The target was PqqD, a coenzyme PQQ biosynthesis protein from Streptococcus, or possibly one domain of it. The binding site combined a largely hydrophobic patch between helices with neighbouring strands and loops, bordered by acidic side chains.

Target sequence: MYTFSNNISWQKINDYIYIVNESTGQIYYLDHISKYIWEAIDNSIEISSVIQELSDTYNLNNAQLNKDVFSFLIELQKEGLLL

The binder was a nanobody, with this starting sequence: QVQLQESGGGLVQAGGSLTLSCAVSGLTSSAYKVGWFRQAPGKEREFVAAIYSVDDRTYYTDSVKGRFTISRDNAKNTVFLQMNSLKPEDTAVYYCAAGRIFRIIEVTSLGAYDYWGQGTQVTVSS

The two are predicted to dock like this:
Amino acid sequence: MYTFSNNISWQKINDYIYIVNESTGQIYYLDHISKYIWEAIDNSIEISSVIQELSDTYNLNNAQLNKDVFSFLIELQKEGLLL
Amino acid sequence: QVQLQESGGGLVQAGGSLTLSCAVSGLTSSAYKVGWFRQAPGKEREFVAAIYSVDDRTYYTDSVKGRFTISRDNAKNTVFLQMNSLKPEDTAVYYCAAGRIFRIIEVTSLGAYDYWGQGTQVTVSS
Repeated sequence: MYTFSNNISWQKINDYIYIVNESTGQIYYLDHISKYIWEAIDNSIEISSVIQELSDTYNLNNAQLNKDVFSFLIELQKEGLLL
Repeated sequence: QVQLQESGGGLVQAGGSLTLSCAVSGLTSSAYKVGWFRQAPGKEREFVAAIYSVDDRTYYTDSVKGRFTISRDNAKNTVFLQMNSLKPEDTAVYYCAAGRIFRIIEVTSLGAYDYWGQGTQVTVSS
């Protein structure tokens, strides 16, 4: 279970998500595909379920997709966007 | 190792058309994006267009919308940039680039791409 940092703000604009780390002032942008992961966290949806859905929808290797998404989650944590 | 090879550049008169190709090999993931960037003399490299392998979703810079089309051939791991209604200001070295999806960096940013081709010259005469 992943949790948003307490010191961020974000909004959905068209197909992407803008995030501000209020502690650093840094601005981040999530594209149309990355927003699925962010929205899953926002809605308390299991990340494993989103990975399976993406894997099925796009006929992707589940193990590789899992690695790619996990790396992304680590990036979000390193930037102070997730706890 | 990942390799990107551009082709299809050349000299064309204003109003003309060119198709650029980018052959992509060596990627270990089937989920990636390919972008085209261009660099005119004395200017910084700028975003032109991108396509995502997973859903063929495309992005374009405003100055090329309606004139350029990015597409890909699923069977050959090749990405195309169809450039129509070319203008002298489209003159540049065009680079293809590939990167992971699921990034915190915008698709239009150079930093969103991990691998780069050598570039192909496009020259549009008036």

Every structure and outcome here was computed, and nothing was measured. Numbering runs sequentially along each chain, without an antibody scheme. Swaps always refer to the binder, and each trial was compared with the working design, the best found up to that point.

## Trial 1: positions 29 and 102

Serine 29 went to tyrosine and phenylalanine 102 to tyrosine. Ser29, in CDR1, had hydrogen-bonded to target Asp68. Phe102, in CDR3, had nestled among target Ile33, Ile37, Leu54, Leu65, Asp68, Val69 and Phe72.

With these swaps installed, the binder was predicted to be far inferior. Tyr29 found no stable partner, and Tyr102 lost target Leu54 and Val69. A hydroxyl may have been unwelcome in this greasy pocket, though either swap could have contributed.

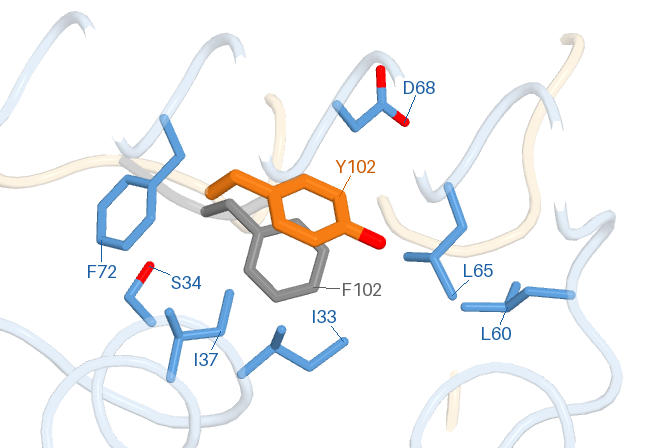
Phenylalanine 102 to tyrosine near target Ile33, Ile37 and Phe72, with the old side chain gray, the new one orange and target residues blue. Dashes in these pictures mark polar contacts in a single prediction; the text goes by what most predictions agree on, which may be fewer bonds.

## Trial 2: position 55

Aspartate 55, in CDR2, was changed to threonine. It had hydrogen-bonded to target His32 and rested against target Tyr58.

After this swap, the binder was predicted to bind more loosely. Thr55 kept both interactions, so the contacts did not explain the decline.

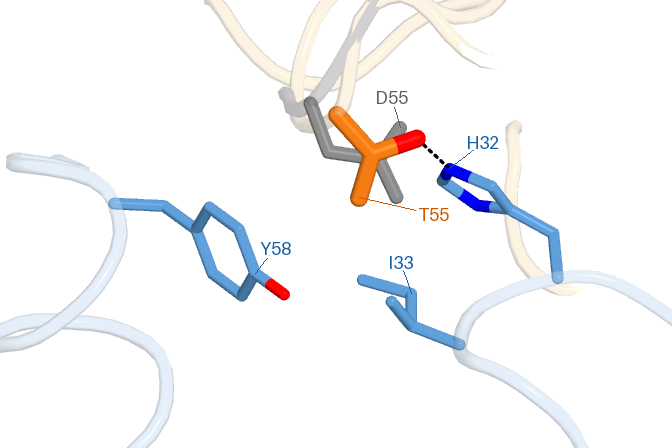
Aspartate 55 to threonine beside target His32 and Tyr58.

## Trial 3: positions 103 and 106

Arginine 103 became asparagine and glutamate 106 became tyrosine, both in CDR3. Arg103 had made a backbone hydrogen bond to target Ser34 and a salt bridge with Glu75, while Glu106 had touched target Tyr29.

The variant's predicted engagement with the target intensified, and it became the working design. Asn103 kept the backbone bond without the salt bridge. Tyr106 spread across target Tyr16, Tyr29 and Asp31, where a neutral ring plausibly suited the aromatic and acidic neighbours better than a carboxylate. The two swaps' contributions could not be separated.

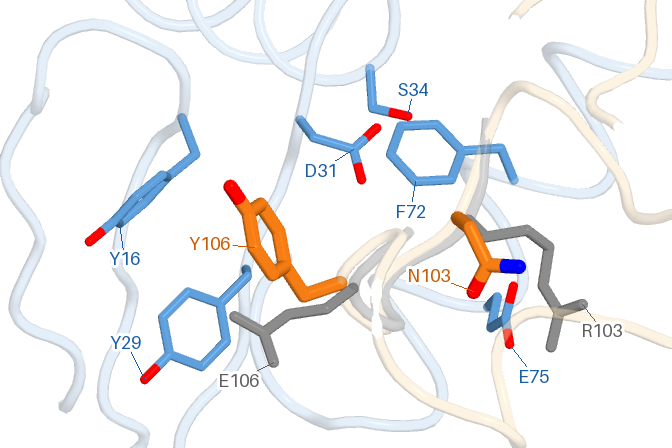
Arginine 103 to asparagine and glutamate 106 to tyrosine, with target Tyr16, Tyr29, Ser34 and Glu75.

## Trial 4: positions 100 and 102

Arginine 100 went to tyrosine and phenylalanine 102 to histidine. Arg100 now supplied the salt bridge to target Glu75, and Phe102 filled the hydrophobic pocket.

Next to the working design, this variant was predicted to bind far worse. It could not be placed reliably on the target. Losing the charge pair and putting a polar ring in the pocket were both plausible causes.

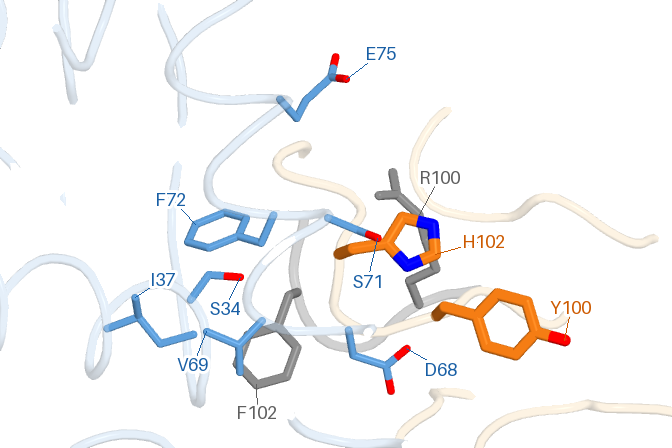
Arginine 100 to tyrosine and phenylalanine 102 to histidine, with target Ile37, Phe72 and Glu75.

## Trial 5: positions 29 and 55

Serine 29 was changed to tyrosine and aspartate 55 to glutamine. Ser29 had contacted target Gln64 and Asp68, and Asp55 had contacted target His32 and Tyr58.

These swaps yielded a looser binder in the prediction. Tyr29 only grazed the serine's partners, and Gln55 hydrogen-bonded to target Tyr58 instead of His32. Losing two short polar links may have outweighed the new backbone bonds from CDR1.

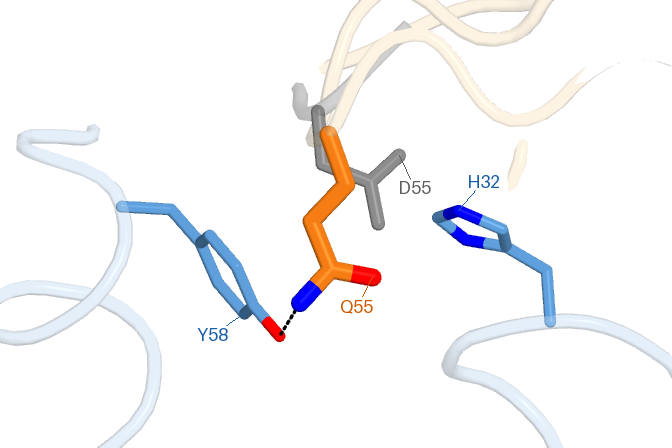
Aspartate 55 to glutamine beside target His32 and Tyr58.

## Trial 6: positions 59 and 100

Tyrosine 59 became aspartate and arginine 100 became serine. Tyr59, in CDR2, had brushed target Asp15, Asp31 and His32, while Arg100 had paired with target Glu75.

The variant was expected to bind much more weakly than the working design. Neither new residue held a lasting contact. Both swaps made the binder more negative, which probably suited this acidic site poorly.

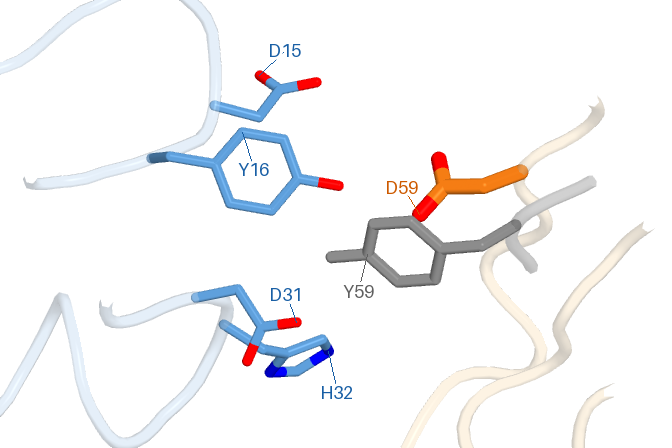
Tyrosine 59 to aspartate near target Asp15, Asp31 and His32.

## Trial 7: position 104

Isoleucine 104, in CDR3, went to leucine. It had lain against target Tyr28, Leu30, Phe72, Glu75 and Glu79, its backbone hydrogen-bonded to that of target Tyr29.

With leucine installed, the binder was predicted to be roughly equivalent, and isoleucine stayed. Leu104 kept the backbone bond and traded target Leu30 for Leu76. Hydrophobic bulk apparently mattered more than the exact branching.

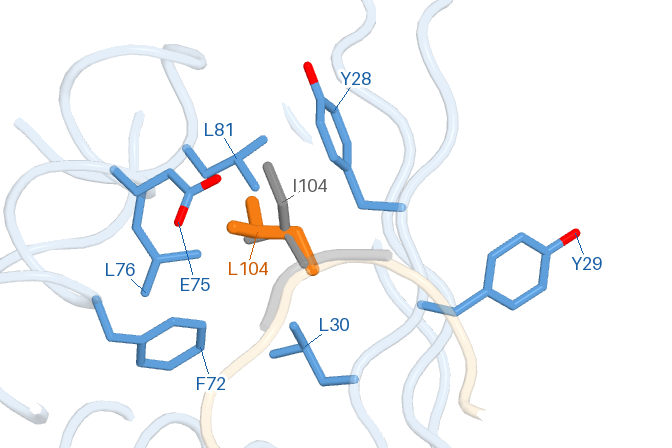
Isoleucine 104 to leucine among target Tyr28, Leu30, Phe72 and Leu76.

## Trial 8: positions 30 and 104

Serine 30 was changed to tyrosine and isoleucine 104 to threonine. Ser30, in CDR1, had skimmed target Leu60, whereas Ile104 had bridged the target's strand and helix.

After these swaps, the binder was predicted to hold the target more loosely. Tyr30 gained contacts with target Gln64 and Asp68, but Thr104 no longer reached Phe72, Glu75 or Glu79. The smaller, more polar threonine probably left the helix side uncovered.

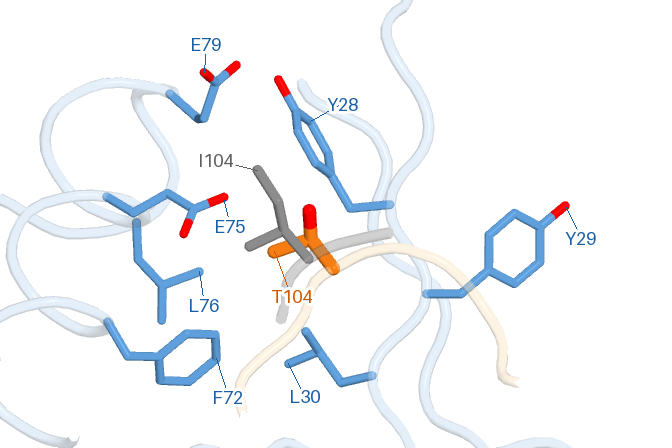
Isoleucine 104 to threonine, with target Tyr28, Leu30, Phe72 and Glu75.

## Trial 9: positions 102 and 104

Phenylalanine 102 became isoleucine and isoleucine 104 became glycine. The original residues had occupied adjacent hydrophobic patches, both touching target Phe72.

Predicted engagement with the target faded sharply. Ile102 still met target Ile33, Asp68, Val69 and Phe72, but Gly104 made only glancing contact and lost the backbone bond. Removing that side chain seemed the likelier cause, although it was not tested alone.

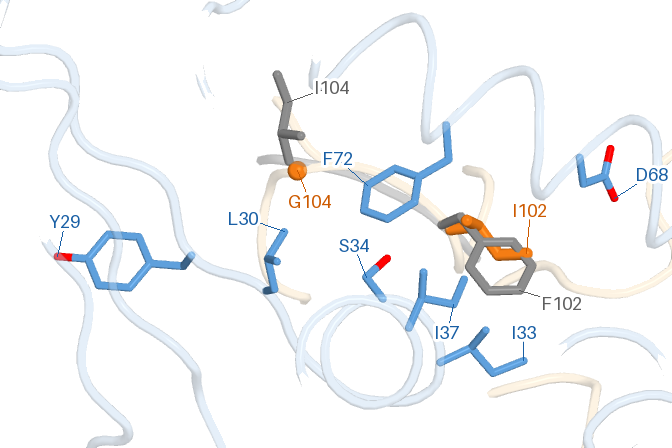
Phenylalanine 102 to isoleucine and isoleucine 104 to glycine, with target Leu30, Ile33 and Phe72.

## Trial 10: position 52

Tyrosine 52, in CDR2, went to phenylalanine. It had hydrogen-bonded to target Asp31 and leaned on His32.

Next to the working design, the variant was predicted to bind about equally well, and tyrosine was retained. Phe52 kept the contact with target His32, suggesting that the lost hydrogen bond had added little.

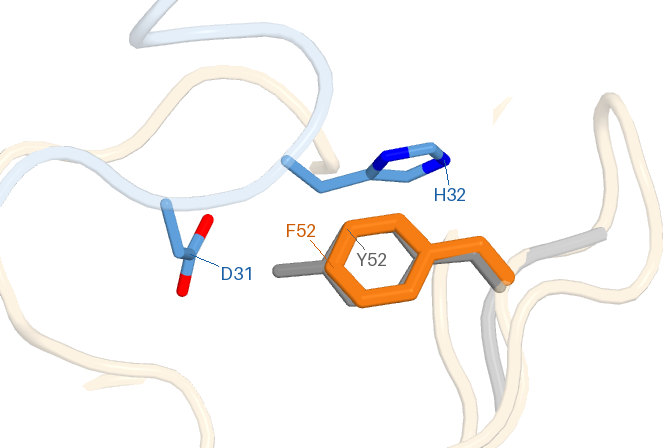
Tyrosine 52 to phenylalanine beside target Asp31 and His32.

## Trial 11: positions 102 and 106

Phenylalanine 102 was changed to arginine and tyrosine 106 to glutamate. Phe102 had sat in the pocket, and Tyr106 had covered target Tyr16, Tyr29 and Asp31.

The pair yielded a far looser predicted binder, with no trustworthy binding arrangement. Burying a charge among hydrophobic residues would probably have been costly, and the aromatic contacts at 106 were given up too.

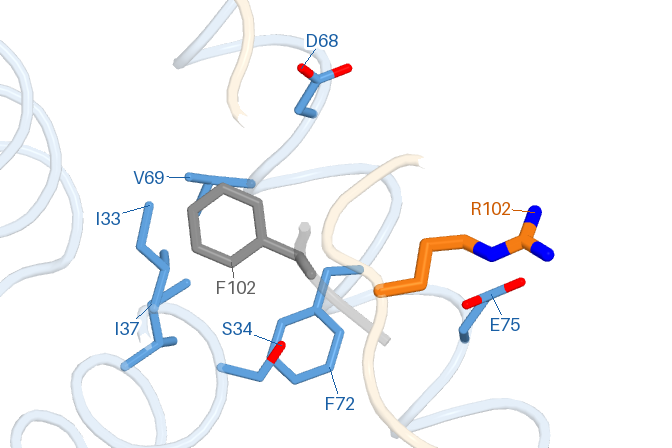
Phenylalanine 102 to arginine, with target Ile33, Ile37, Val69 and Phe72.

## Trial 12: positions 104 and 107

Isoleucine 104 became glycine and valine 107 became proline. Besides its side-chain packing, Ile104 had made a backbone hydrogen bond to target Tyr29, and Val107 had made one to target Asp31.

This variant was expected to bind much more weakly. Both bonds disappeared, as did the salt bridge from binder Arg100. Glycine offered no side chain and proline no amide hydrogen, which together probably unsettled CDR3.

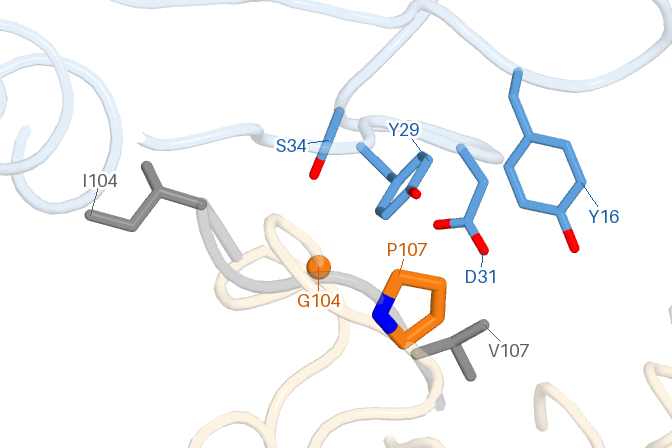
Isoleucine 104 to glycine and valine 107 to proline near target Tyr29 and Asp31, with the old binder overlaid on the new pose.

## Trial 13: positions 52 and 101

Tyrosine 52 went to histidine and isoleucine 101 to phenylalanine. Tyr52 had contacted target Asp31 and His32. Ile101, in CDR3, had touched target Ile33 and made a backbone hydrogen bond to Ser34.

With these swaps installed, the binder was predicted to be far inferior. His52 lost the bond to target Asp31, and Phe101 added no new partners. Contacts with target Tyr16, Tyr58 and Leu60 slipped elsewhere, but the size of the drop was not clearly explained.

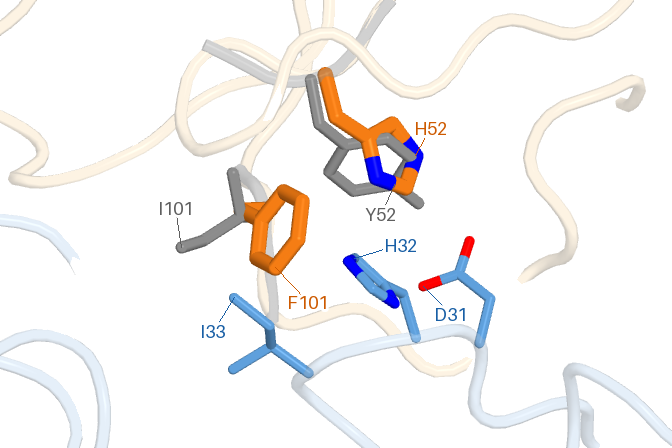
Tyrosine 52 to histidine and isoleucine 101 to phenylalanine, with target Asp31, His32 and Ile33.

## Trial 14: positions 102 and 105

Phenylalanine 102 was changed to leucine and isoleucine 105 to arginine. Phe102 had reached as far as target Leu54 in the pocket, while Ile105 had only brushed target Tyr29 and Asp31.

After these swaps, the binder was predicted to bind tighter, and it became the working design. Leu102 touched fewer residues, keeping target Ile33, Asp68, Val69 and Phe72, and Arg105 just grazed target Tyr29 and Glu75. The contacts did not account for the gain, although extra positive charge may have complemented the acidic surface.

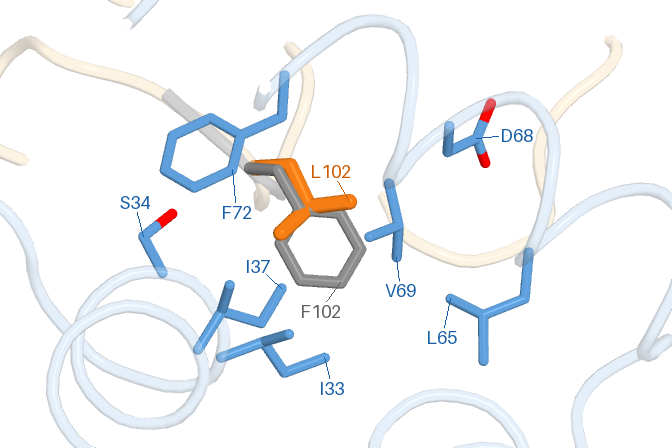
Phenylalanine 102 to leucine among target Ile33, Asp68, Val69 and Phe72.

## Trial 15: position 29

Serine 29, which had hydrogen-bonded to target Asp68, became glutamine.

The variant's predicted engagement remained about steady, and serine stayed. Gln29 lost the bond and lightly touched target Asn61 and Gln64, so this peripheral link appeared dispensable on its own.

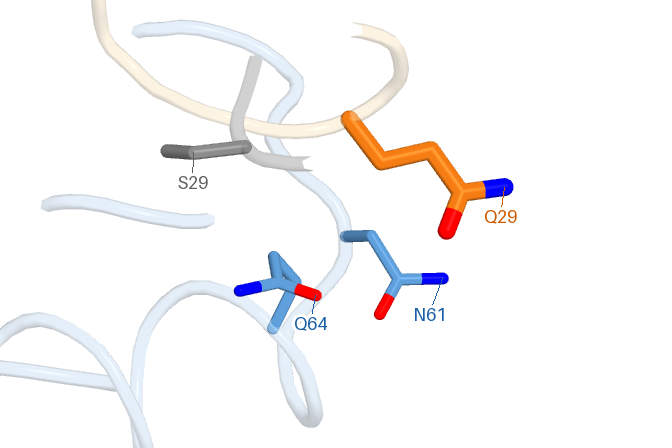
Serine 29 to glutamine near target Asn61 and Gln64, with the old binder overlaid on the new pose.

## Trial 16: positions 59 and 105

Tyrosine 59 went to glutamine and arginine 105 to tyrosine. Both had made only faint contacts, Tyr59 with target Asp31 and Arg105 with target Tyr29 and Glu75.

Next to the working design, the variant was predicted to bind worse. The replacements were equally marginal, with Gln59 near target Asp15 and Tyr105 near target Tyr29. Loss of positive charge was a possible reason that the contacts could not confirm.

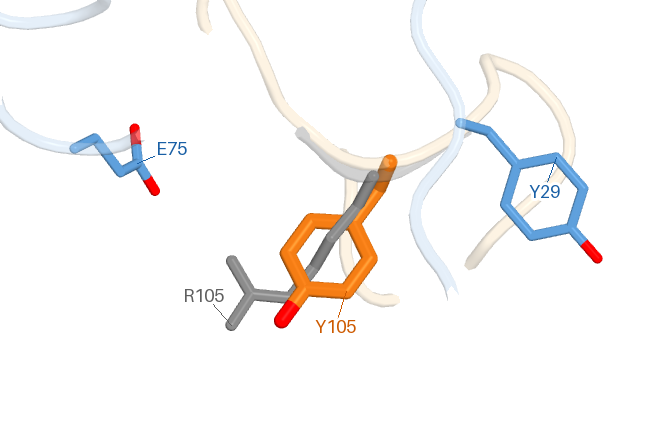
Arginine 105 to tyrosine near target Tyr29 and Glu75.

## Trial 17: position 101

Isoleucine 101 was changed to tryptophan. It had rested on target His32 and Ile33, with a backbone hydrogen bond to Ser34.

This swap yielded a tighter predicted binder, which became the working design. Trp101 gave up target His32 and Ser34 but kept Ile33, extended to Leu60 and Leu65, and hydrogen-bonded to Asp68. The indole probably supplied both reach and a hydrogen-bond donor that isoleucine and phenylalanine lacked.

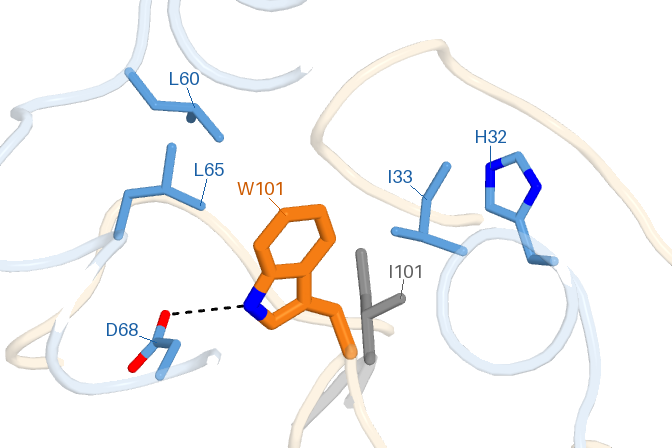
Isoleucine 101 to tryptophan among target Ile33, Leu60, Leu65 and Asp68.

## Trial 18: positions 102 and 104

Leucine 102 became phenylalanine and isoleucine 104 became serine. Leu102 had occupied the pocket by target Ile33 and Ile37, and Ile104 the patch around target Tyr28, Leu30 and Phe72.

The variant was expected to bind far more weakly. Phe102 kept all of leucine's partners. Ser104 retained the backbone bond and added a hydrogen bond to target Glu75, but this apparently could not replace the lost hydrophobic packing.

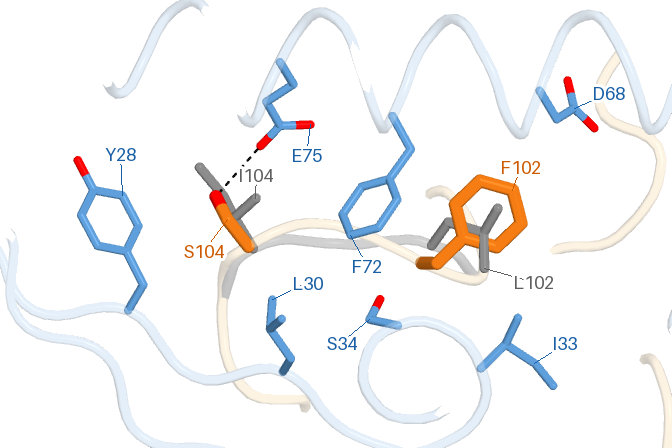
Leucine 102 to phenylalanine and isoleucine 104 to serine, with target Tyr28, Ile33, Phe72 and Glu75.

## Trial 19: positions 101 and 106

Tryptophan 101 went to isoleucine and tyrosine 106 to proline. Trp101 had contacted target Ile33, Leu60, Leu65 and Asp68, and Tyr106 had contacted target Tyr16, Tyr29 and Asp31.

With these swaps installed, the binder was predicted to be inferior. Ile101 fell back to target Ile33 and Ser34, and Pro106 touched only target Tyr29. Giving up two broad rings probably left too little surface covered.

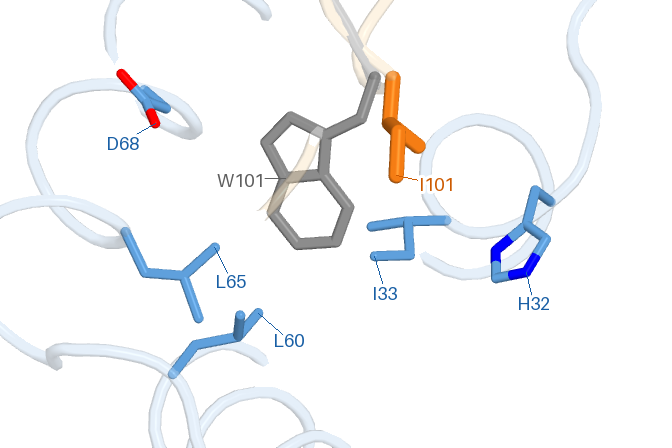
Tryptophan 101 to isoleucine, with target Ile33, Leu60, Leu65 and Asp68.

## The final design and its lessons

The best design came from trial 17 and carried Trp101, Leu102, Asn103, Arg105 and Tyr106. It was predicted to bind far better than the starting nanobody, with a confidently modelled interface.

Final sequence: QVQLQESGGGLVQAGGSLTLSCAVSGLTSSAYKVGWFRQAPGKEREFVAAIYSVDDRTYYTDSVKGRFTISRDNAKNTVFLQMNSLKPEDTAVYYCAAGRWLNIRYVTSLGAYDYWGQGTQVTVSS

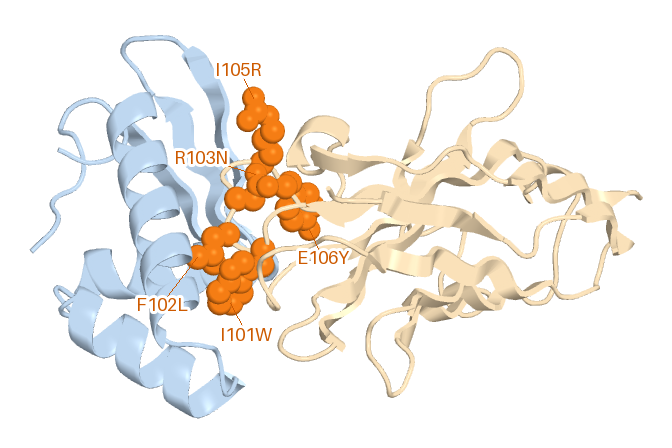
The final complex, with the target pale blue, the binder pale orange and side chains that differ from the start as orange spheres.

CDR3 carried most of the interface. The predictions favored tryptophan at 101, spanning target Leu60 and Leu65 and bonding to Asp68, and leucine or phenylalanine at 102, in the pocket lined by target Ile33, Ile37, Val69 and Phe72. They favored isoleucine or leucine at 104, against target Tyr28 and Phe72, and tyrosine at 106, over target Tyr16 and Tyr29. Around this core, the preferred designs had arginine at 100 facing target Glu75, arginine at 105 and aspartate at 55 beside target His32. Support for the choices at 100, 102, 105 and 106 came only from paired swaps. Glutamine at 29 and phenylalanine at 52 were tolerated.

The changes to avoid, judging from the predictions and again from paired swaps, were polar or charged side chains at 102, small ones at 104, proline at 106 or 107, and a shift toward negative charge facing this acidic site.